Mutating an antibody Fv against a DsrE/DsrF-like protein

The target was a DsrE/DsrF-like family protein from Litorivicinus lipolyticus, or possibly one domain of it: MIALVISAPWWERSATKAGLDLAMTLASFDLPFELFIQGQACAMQNRNAPKGHPAKALSSLALYGKSAWFTDTPGDWIEGATLVTAADMNARIRACTQVIRL

Its site was largely helical, running from Lys17 to Phe29 and from His53 to Tyr64, with Asp30 and Leu31 in a loop and Ile2, Gln98 and Ile100 in strands. Every structure and every effect on binding described here was predicted by computation rather than measured.

The starting antibody Fv had these heavy and light chains: VH: QVQLVQSGAEVKKPGASVKVSCKASGYSFLFYIVHWVRQAPGQRLEWMGWIIPIINYPRYSQKFQDRVTITRDTSTTTAYMELSSLRSEDTAVYYCALQPLKFLSIEISIWGQGTMVTVSS VL: DIVMTQSPDSLAVSLGERATINCKSSQSVFIPLFNQNALAWYQQKPGQPPNLLIYWASTRESGVPDRFSGSGSGTDFTLTISSLQAEDVAVYYCHQADYRTPTFGGGTKVEIK

The predicted pose of the binder on its target:
């Protein structure tokens, strides 16, 4: 199982965009992965995001069978965000065989 | 722009193996899909497989999956294709080529120069 | 695997005239999420690697002349060269970019009549 961990805020841009592109690509290829959105990257999950906001890319993951991911921050998030504690997130990441941090 | 330089021509006997290298000009290659495509003389392009270097994940054509291995080395920004149990029908030019690893990309936009592999007794 | 069938196998066209190359896929290459067809066209000149012309069925790659255009949807696609130039003598390939097993058409050789 591959873990994709996105931590950088989306307004700092290139790491977060690369992580979303990778997630969308893996999902479109029907390849297994787990997605973790933590720290300042959690703002990507904003339910009331305007056009062009990364939340639209995240919501599109469900069209490729990737309907859920883990987040460590509570908020008014789009559908698919599964709130877990930081400890639980770390345990889930540790259980993956490969970790890609972006 | 990323550039690809492939290893030189090879002459092999039936039953041998060949390993072709494809060196990219920089670490941006991690953010591409690396395809391997061959072309026998006077014949169509034939897809052999690809690798996603950043996650080290290969996929192979069903025709070749028993004989081909695609690998990469991130420190040298190089992809490799190894074809085993060579036959005379494997005489072809072998290309590596790059597709951007980004959402909504399908184009194979950057091609290596090709490596001629000749299989003869 | 999705089989790509090109026609004709070869085509002779006078300079300045229109060349039309057809490509048919055994299954739809339409991707609903993108509202786009996963189809590309490549030009290959002798002794050279393929060169990308068109992707997403109708999008020209940067630097490709306006005389090249792509059209079609689903299973039926067309590459058009509106006014053939001498440098357009080449073999043209369609390519479907299926996530699992990308495949190429058999090629169409374009020559000057």
């Amino acid at each position: 199982m591959i873990a994709l961990v996105i931590s950088a805020p989306w307004w700092e841009r290139s790491a977060t965009k690369a992580g979303l592109d990778l997630a969308m690509t893996l999902a479109s290829f029907d390849l297994p992965f787990e997605l973790f959105i933590q720290g300042q990257a959690c703002a990507m999950q904003n339910r009331n995001a305007p056009k062009g906001h990364p939340a639209k890319a995240l919501s599109s993951l469900a069209l490729y069978g990737k309907s859920a991911w883990f987040t460590d921050t509570p908020g008014d998030w789009i559908e698919g965000a599964t709130l877990v504690t930081a400890a639980d997130m770390n345990a889930r990441i540790r259980a993956c065989t490969q970790v890609i941090r972006l | 722009q990323v550039q690809l330089v492939q290893s030189g021509a090879e002459v092999k006997k039936p039953g041998a193996s060949v390993k072709v290298s494809c060196k990219a000009s920089g670490y941006s290659f991690l953010f591409y899909i690396v395809h391997w495509v061959r072309q026998a003389p006077g014949q169509r392009l034939e897809w052999m497989g690809w690798i996603i270097p950043i996650i080290n994940y290969p996929r192979y054509s069903q025709k070749f999956q028993d004989r081909v291995t695609i690998t990469r080395d991130t420190s040298t920004t190089t992809a490799y294709m190894e074809l085993s149990s060579l036959r005379s029908e494997d005489t072809a030019v072998y290309y590596c080529a790059l597709q951007p690893l980004k959402f909504l990309s399908i184009e194979i936009s950057i091609w290596g120069q090709g490596t001629m592999v000749t299989v003869s007794s | 695997d999705i089989v790509m069938t090109q026609s004709p196998d070869s085509l002779a066209v006078s300079l300045g005239e229109r060349a039309t190359i057809n490509c048919k896929s055994s299954q739809s290459v339409f991707i609903p999420l993108f509202n786009q067809n996963a189809l590309a066209w490549y030009q290959q000149k002798p002794g050279q690697p393929p060169n990308l012309l068109i992707y997403w069925a109708s999008t020209r790659e940067s630097g490709v002349p306006d005389r090249f255009s792509g059209s079609g949807s689903g299973t039926d696609f067309t590459l058009t060269i509106s006014s053939l130039q001498a440098e357009d003598v080449a073999v043209y390939y369609c390519h479907q970019a299926d996530y699992r097993t990308p495949t190429f058409g058999g090629g169409t050789k374009v020559e000057i009549k």

Numbering is sequential along each chain. Antibody residues are labelled heavy or light, and all others are the target's. At the start, heavy Ile33, heavy Trp50, heavy Ile52 and light Tyr99 surrounded Phe29. Heavy CDR2 also reached the strands, heavy CDR3 lay along Asp21 to Thr25, and light CDR1 met Tyr64. Each design was compared with the parent sequence, meaning the best one so far.

1. Heavy Tyr57Glu with light Tyr99Gly ranked level with the parent sequence. Heavy Glu57 still leaned against Leu31, as the tyrosine had, while light Gly99 gave up the contact with Phe29. Neither aromatic ring seemed essential, but with nothing gained, the parent sequence stayed.

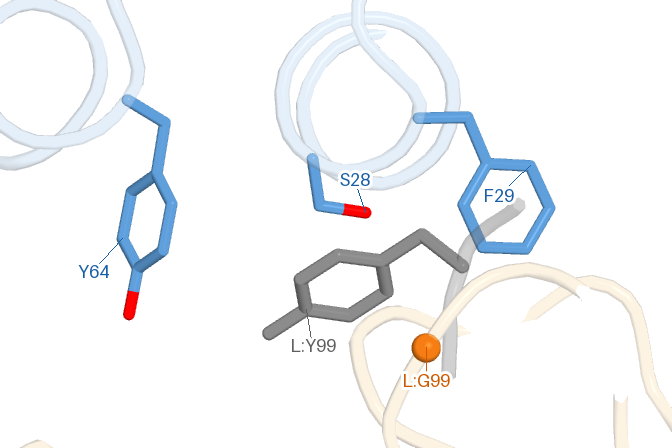
Light Tyr99Gly with Ser28, Phe29 and Tyr64; in the close-ups, old side chains are gray, new ones orange and target residues blue. These views use one predicted model apiece and draw its polar contacts as dashes; a bond that most other predictions lack is treated as absent in the text.

2. Heavy Tyr57Thr and light Tyr99Ser left predicted affinity essentially unchanged. The shorter heavy Thr57 only grazed Leu31, light Ser99 let go of Phe29, and the backbone hydrogen bond from heavy Phe103 to Asp21 disappeared. The contacts did not explain why these losses cost so little.

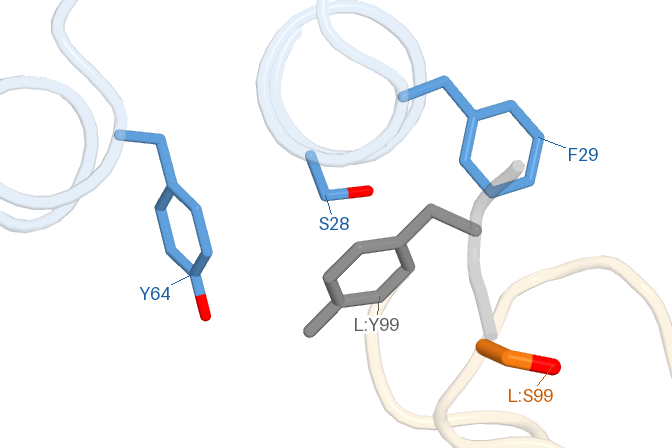
Light Tyr99Ser with the target's Ser28, Phe29 and Tyr64.

3. Pairing heavy Lys102Asn with light Tyr99Ser gave a comparable predicted binder. Heavy Lys102 had rested against Asp21, whereas the asparagine merely brushed Asp21 and His53. Light Ser99 again had no lasting contact. A lysine beside an aspartate looks attractive, yet its positive charge appeared dispensable here.

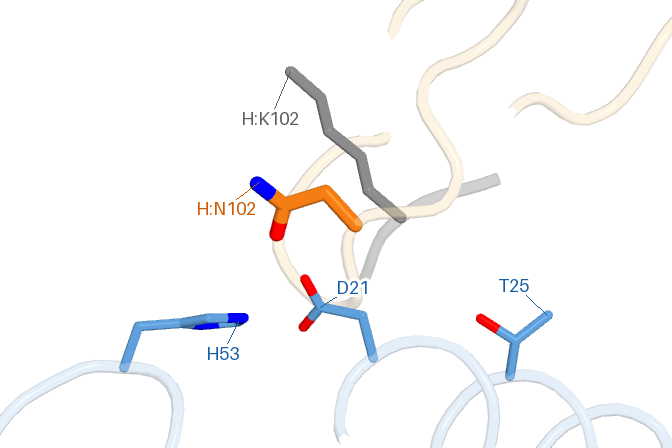
Heavy Lys102Asn with the target's Asp21, Thr25 and His53.

4. With heavy Arg59Lys and light Tyr99His, the ranking held steady. The arginine had only skimmed Phe29 and Leu31, so its lysine replacement, which engaged neither, had little to lose. Light His99 failed to keep the tyrosine's contact with Phe29, again suggesting that this contact contributed little.

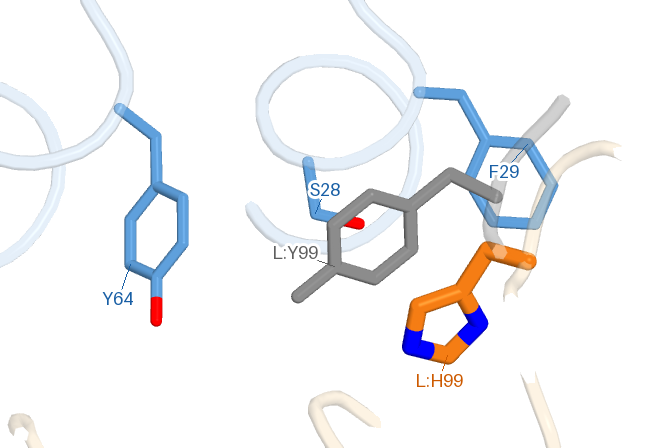
Light Tyr99His with the target's Ser28, Phe29 and Tyr64.

5. Heavy Ile52Val plus heavy Phe103Ile ranked about the same as the parent sequence. Heavy Val52 shifted from Phe29 to Leu31. Heavy Ile103 kept Met24 and added Thr25, but lacked the backbone hydrogen bond to Asp21. Meanwhile, heavy Ile55 exchanged Ile100 for Leu26 and Leu31, and the heavy Ile54 backbone bonded to Gln98. The gains and losses may have balanced.

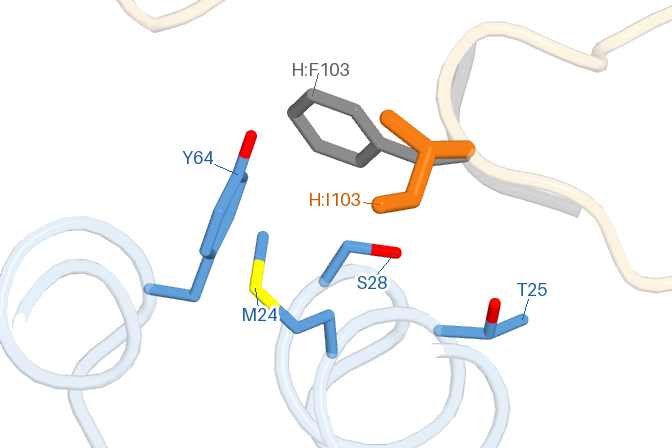
Heavy Phe103Ile with Met24, Thr25, Ser28 and Tyr64, the old binder overlaid on the new pose.

6. Light Leu33Ser and light Phe34Trp made no real difference to predicted affinity. The leucine had covered Leu63 and Tyr64, but the serine only just reached Tyr64. The larger ring of light Trp34 left Tyr64 for Ser28 and Phe29, perhaps compensating, while heavy Phe103 lost its hydrogen bond to Asp21.

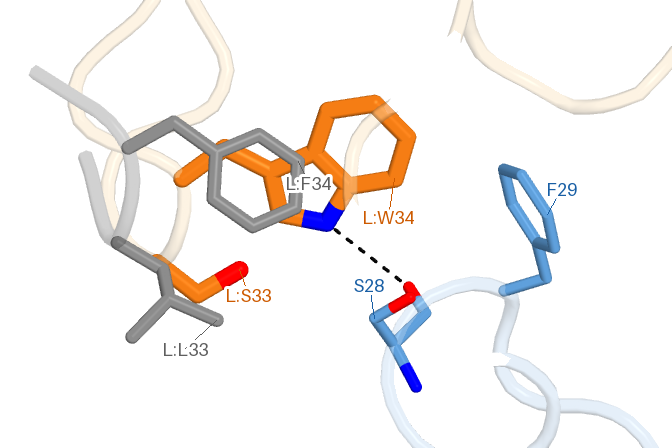
Light Leu33Ser and Phe34Trp with Ser28 and Phe29, the old binder overlaid on the new pose.

7. Heavy Ile33Ala together with heavy Ile55Leu ranked far worse, and no reliable complex was predicted. In the parent sequence, heavy Ile33 touched Phe29, while heavy Ile55 lay against Ile2 and Ile100 and hydrogen-bonded through its backbone to Gln98. Alanine may have left a gap, or leucine's different branching may have suited the strands poorly. The two effects could not be separated.

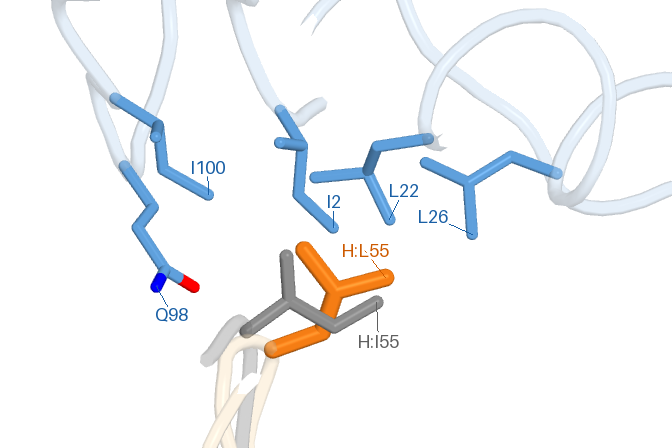
Heavy Ile55Leu with the target's Ile2, Leu22, Leu26, Gln98 and Ile100.

8. The design carrying heavy Tyr57Leu and heavy Leu101Ser was neither a better nor a poorer predicted binder. Heavy Leu57 preserved the hydrophobic contact with Leu31. Heavy Ser101 replaced the leucine's packing against Thr25 with glancing contacts to Asp21, Leu22 and Thr25. Heavy Phe103 picked up His53, possibly offsetting that loss.

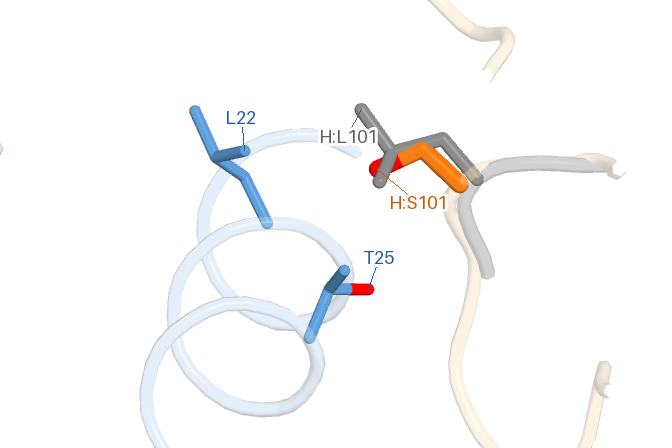
Heavy Leu101Ser with the target's Leu22 and Thr25.

9. On introducing heavy Trp50Tyr and heavy Lys102Tyr, predicted affinity decreased sharply. The tryptophan had bordered Phe29 and the lysine Asp21, but the new complex was too uncertain for its contacts to be read. Since asparagine had been tolerated at heavy position 102, the likelier explanations were tyrosine's bulk there or the smaller ring at heavy position 50.

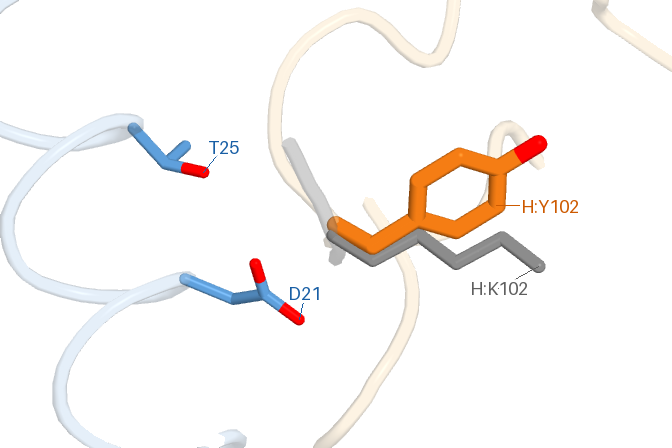
Heavy Lys102Tyr with the target's Asp21 and Thr25.

10. Heavy Phe31Met combined with heavy Leu101Ile ranked better. The phenylalanine had hardly reached Ala18, whereas the flexible methionine settled against it. Heavy Ile101 kept the leucine's contact with Thr25 and added Leu22. Both mutations plausibly improved the nonpolar fit along this helix, though neither was tested alone. This design became the parent sequence.

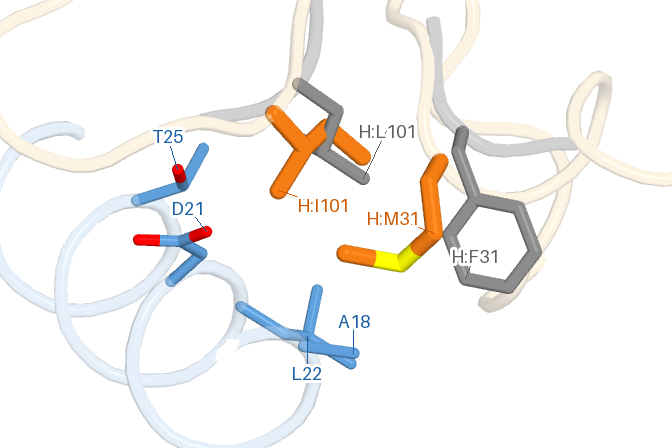
Heavy Leu101Ile and Phe31Met with the target's Ala18, Asp21, Leu22 and Thr25.

11. With heavy Ile33Val and light Tyr99Gly, predicted affinity increased. Valine retained the contact with Phe29, while glycine, replacing a ring that had lain against Ser28 and Phe29, only grazed Phe29. Elsewhere, heavy Arg59 gained a hydrogen bond to the Phe29 backbone, heavy Ile55 packed against Gln98, and heavy Phe103 reached Ala57. Less bulk around Phe29 may have let the antibody seat more closely. Light Tyr99Gly had brought no gain in the first design, so its effect may have depended on the accompanying mutations. Both changes were carried into the new parent sequence.

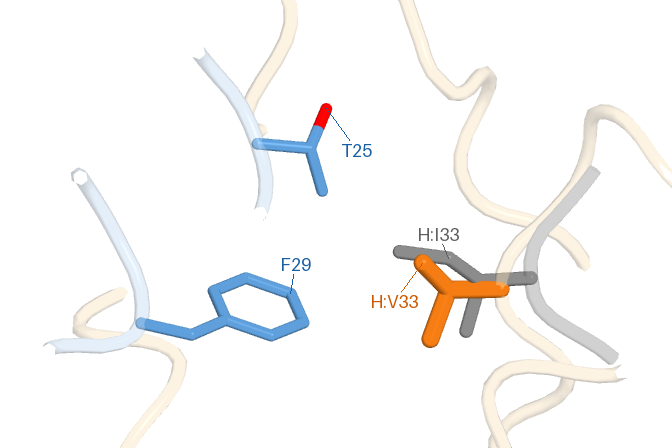
Heavy Ile33Val with the target's Thr25 and Phe29.

12. Heavy Tyr57Gly and heavy Ile101Trp produced a much poorer predicted binder. Glycine abandoned Leu31, and tryptophan kept the isoleucine's contacts with Asp21 and Leu22 but lost Thr25. Heavy Trp50 now met Leu31, the backbone bond to Gln98 passed from heavy Ile55 to heavy Ile54, heavy Ile55 left Ile100, and heavy Arg59 lost its bond to Phe29. The large indole may have displaced the antibody, or glycine may have loosened heavy CDR2, where other side chains had been tolerated.

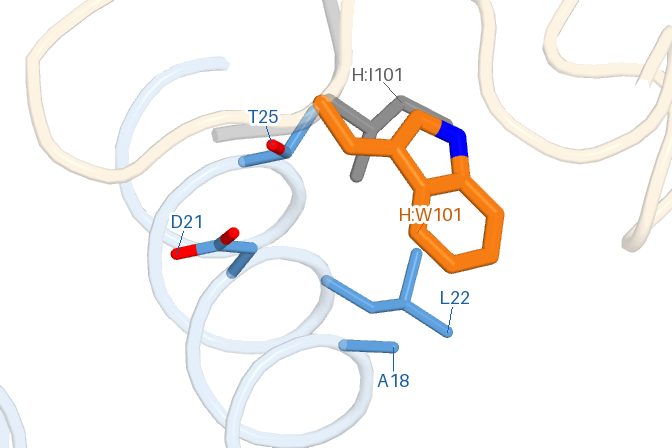
Heavy Ile101Trp with the target's Ala18, Asp21, Leu22 and Thr25.

13. Heavy Ile54Asn with light Gly99Arg ranked far below the parent sequence. The isoleucine had bridged Leu22 and Ile100, a hydrophobic patch that the polar asparagine only skimmed. Light Arg99 made faint contacts with Ser28, Phe29 and Asp30, and may have crowded its neighbour, light Arg100, which lost Phe29. Heavy Met31 also left Ala18, and heavy Lys102 left Asp21. Either mutation could have been responsible.

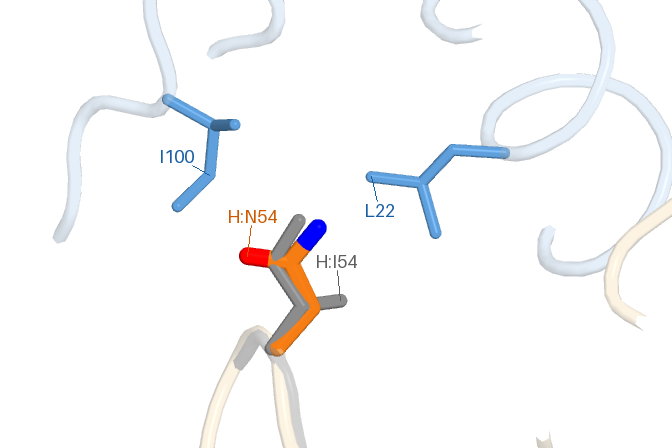
Heavy Ile54Asn with the target's Leu22 and Ile100.

14. For heavy Ile101Thr and light Arg100Trp, predicted affinity decreased greatly. Threonine held Thr25 but released Asp21 and Leu22, while tryptophan met Leu31 instead of the arginine's partners, Phe29 and Asp30. Heavy Phe103 gained Ser60, but the hydrogen bonds from heavy Arg59 to Phe29 and from light Leu33 to Ser60 vanished. Serine had earlier been tolerated at heavy position 101, so polarity alone was an unconvincing explanation. Removing a positive charge beside Asp30 may have mattered too.

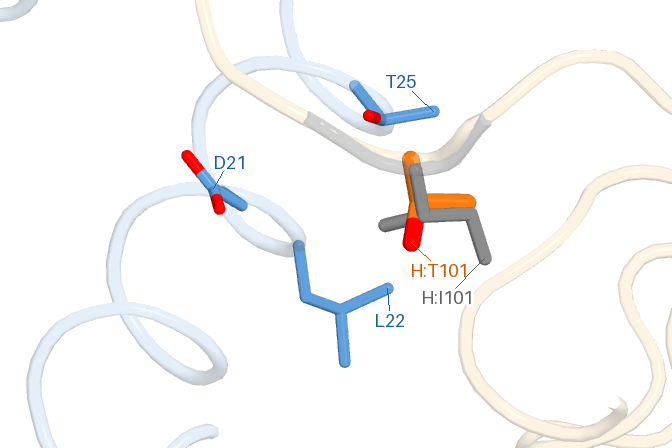
Heavy Ile101Thr with the target's Asp21, Leu22 and Thr25.

15. Heavy Arg59Gly and light Leu33Phe ranked worse. Glycine could not make the arginine's hydrogen bond to the Phe29 backbone. Phenylalanine kept the leucine's contacts with Met24, Leu61 and Tyr64, but lost Ala27, Ser28 and Ser60, including the backbone bond to Ser60. Further contacts with Gln98, Ala57 and Met24 fell away elsewhere. Both positions had accepted mutations earlier, when less engaged, so they may have mattered more in this parent sequence.

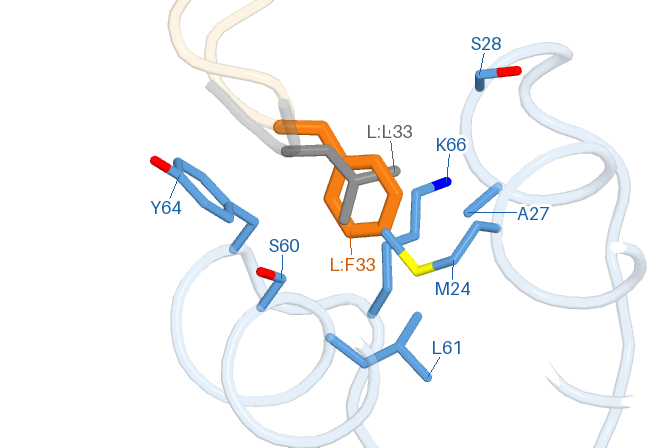
Light Leu33Phe with the target's Met24, Ala27, Ser28, Ser60, Leu61 and Tyr64.

The best overall was design 11, carrying heavy Phe31Met, heavy Ile33Val, heavy Leu101Ile and light Tyr99Gly. It ranked far better than the start, and its interface was predicted with confidence. Its sequence was: VH: QVQLVQSGAEVKKPGASVKVSCKASGYSFLMYVVHWVRQAPGQRLEWMGWIIPIINYPRYSQKFQDRVTITRDTSTTTAYMELSSLRSEDTAVYYCALQPIKFLSIEISIWGQGTMVTVSS VL: DIVMTQSPDSLAVSLGERATINCKSSQSVFIPLFNQNALAWYQQKPGQPPNLLIYWASTRESGVPDRFSGSGSGTDFTLTISSLQAEDVAVYYCHQADGRTPTFGGGTKVEIK

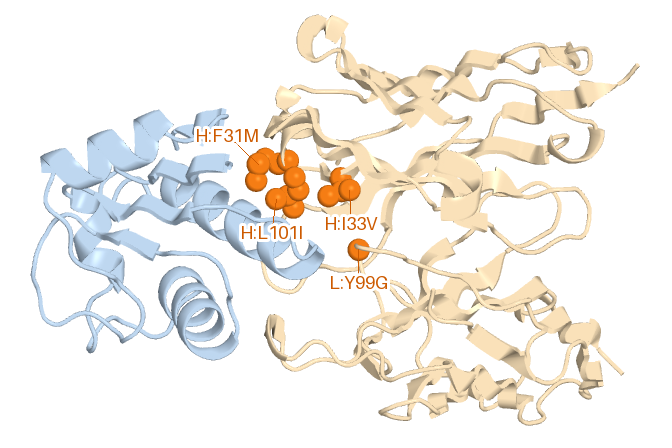
The final complex, with the target pale blue, the antibody pale orange and side chains differing from the start as orange spheres.

What did this target want? Because the mutations came in pairs, preferences at single positions remained inferences, but the predictions favored closely fitted hydrophobic side chains over added bulk. Around Phe29, that meant heavy Val33, Trp50 and Ile52, with glycine at light position 99. Heavy Arg59 supplied a hydrogen bond to the Phe29 backbone, and light Arg100 lay beside Asp30. The helix from Ala18 to Thr25 suited heavy Met31 and Ile101, with heavy Phe103 against Met24. Heavy Ile54 and Ile55 covered Leu22 and the strands, and light Leu33 fitted between the helices bearing Met24 and Tyr64.

Heavy position 57 accepted varied side chains, and heavy position 102 did not appear to need a charge. The predictions discouraged pairs of mutations that put larger aromatic rings at heavy 101, heavy 102, light 33 or light 100, made heavy 54 polar, put arginine at light 99, or cut heavy 33 back to alanine or heavy 57 or 59 to glycine.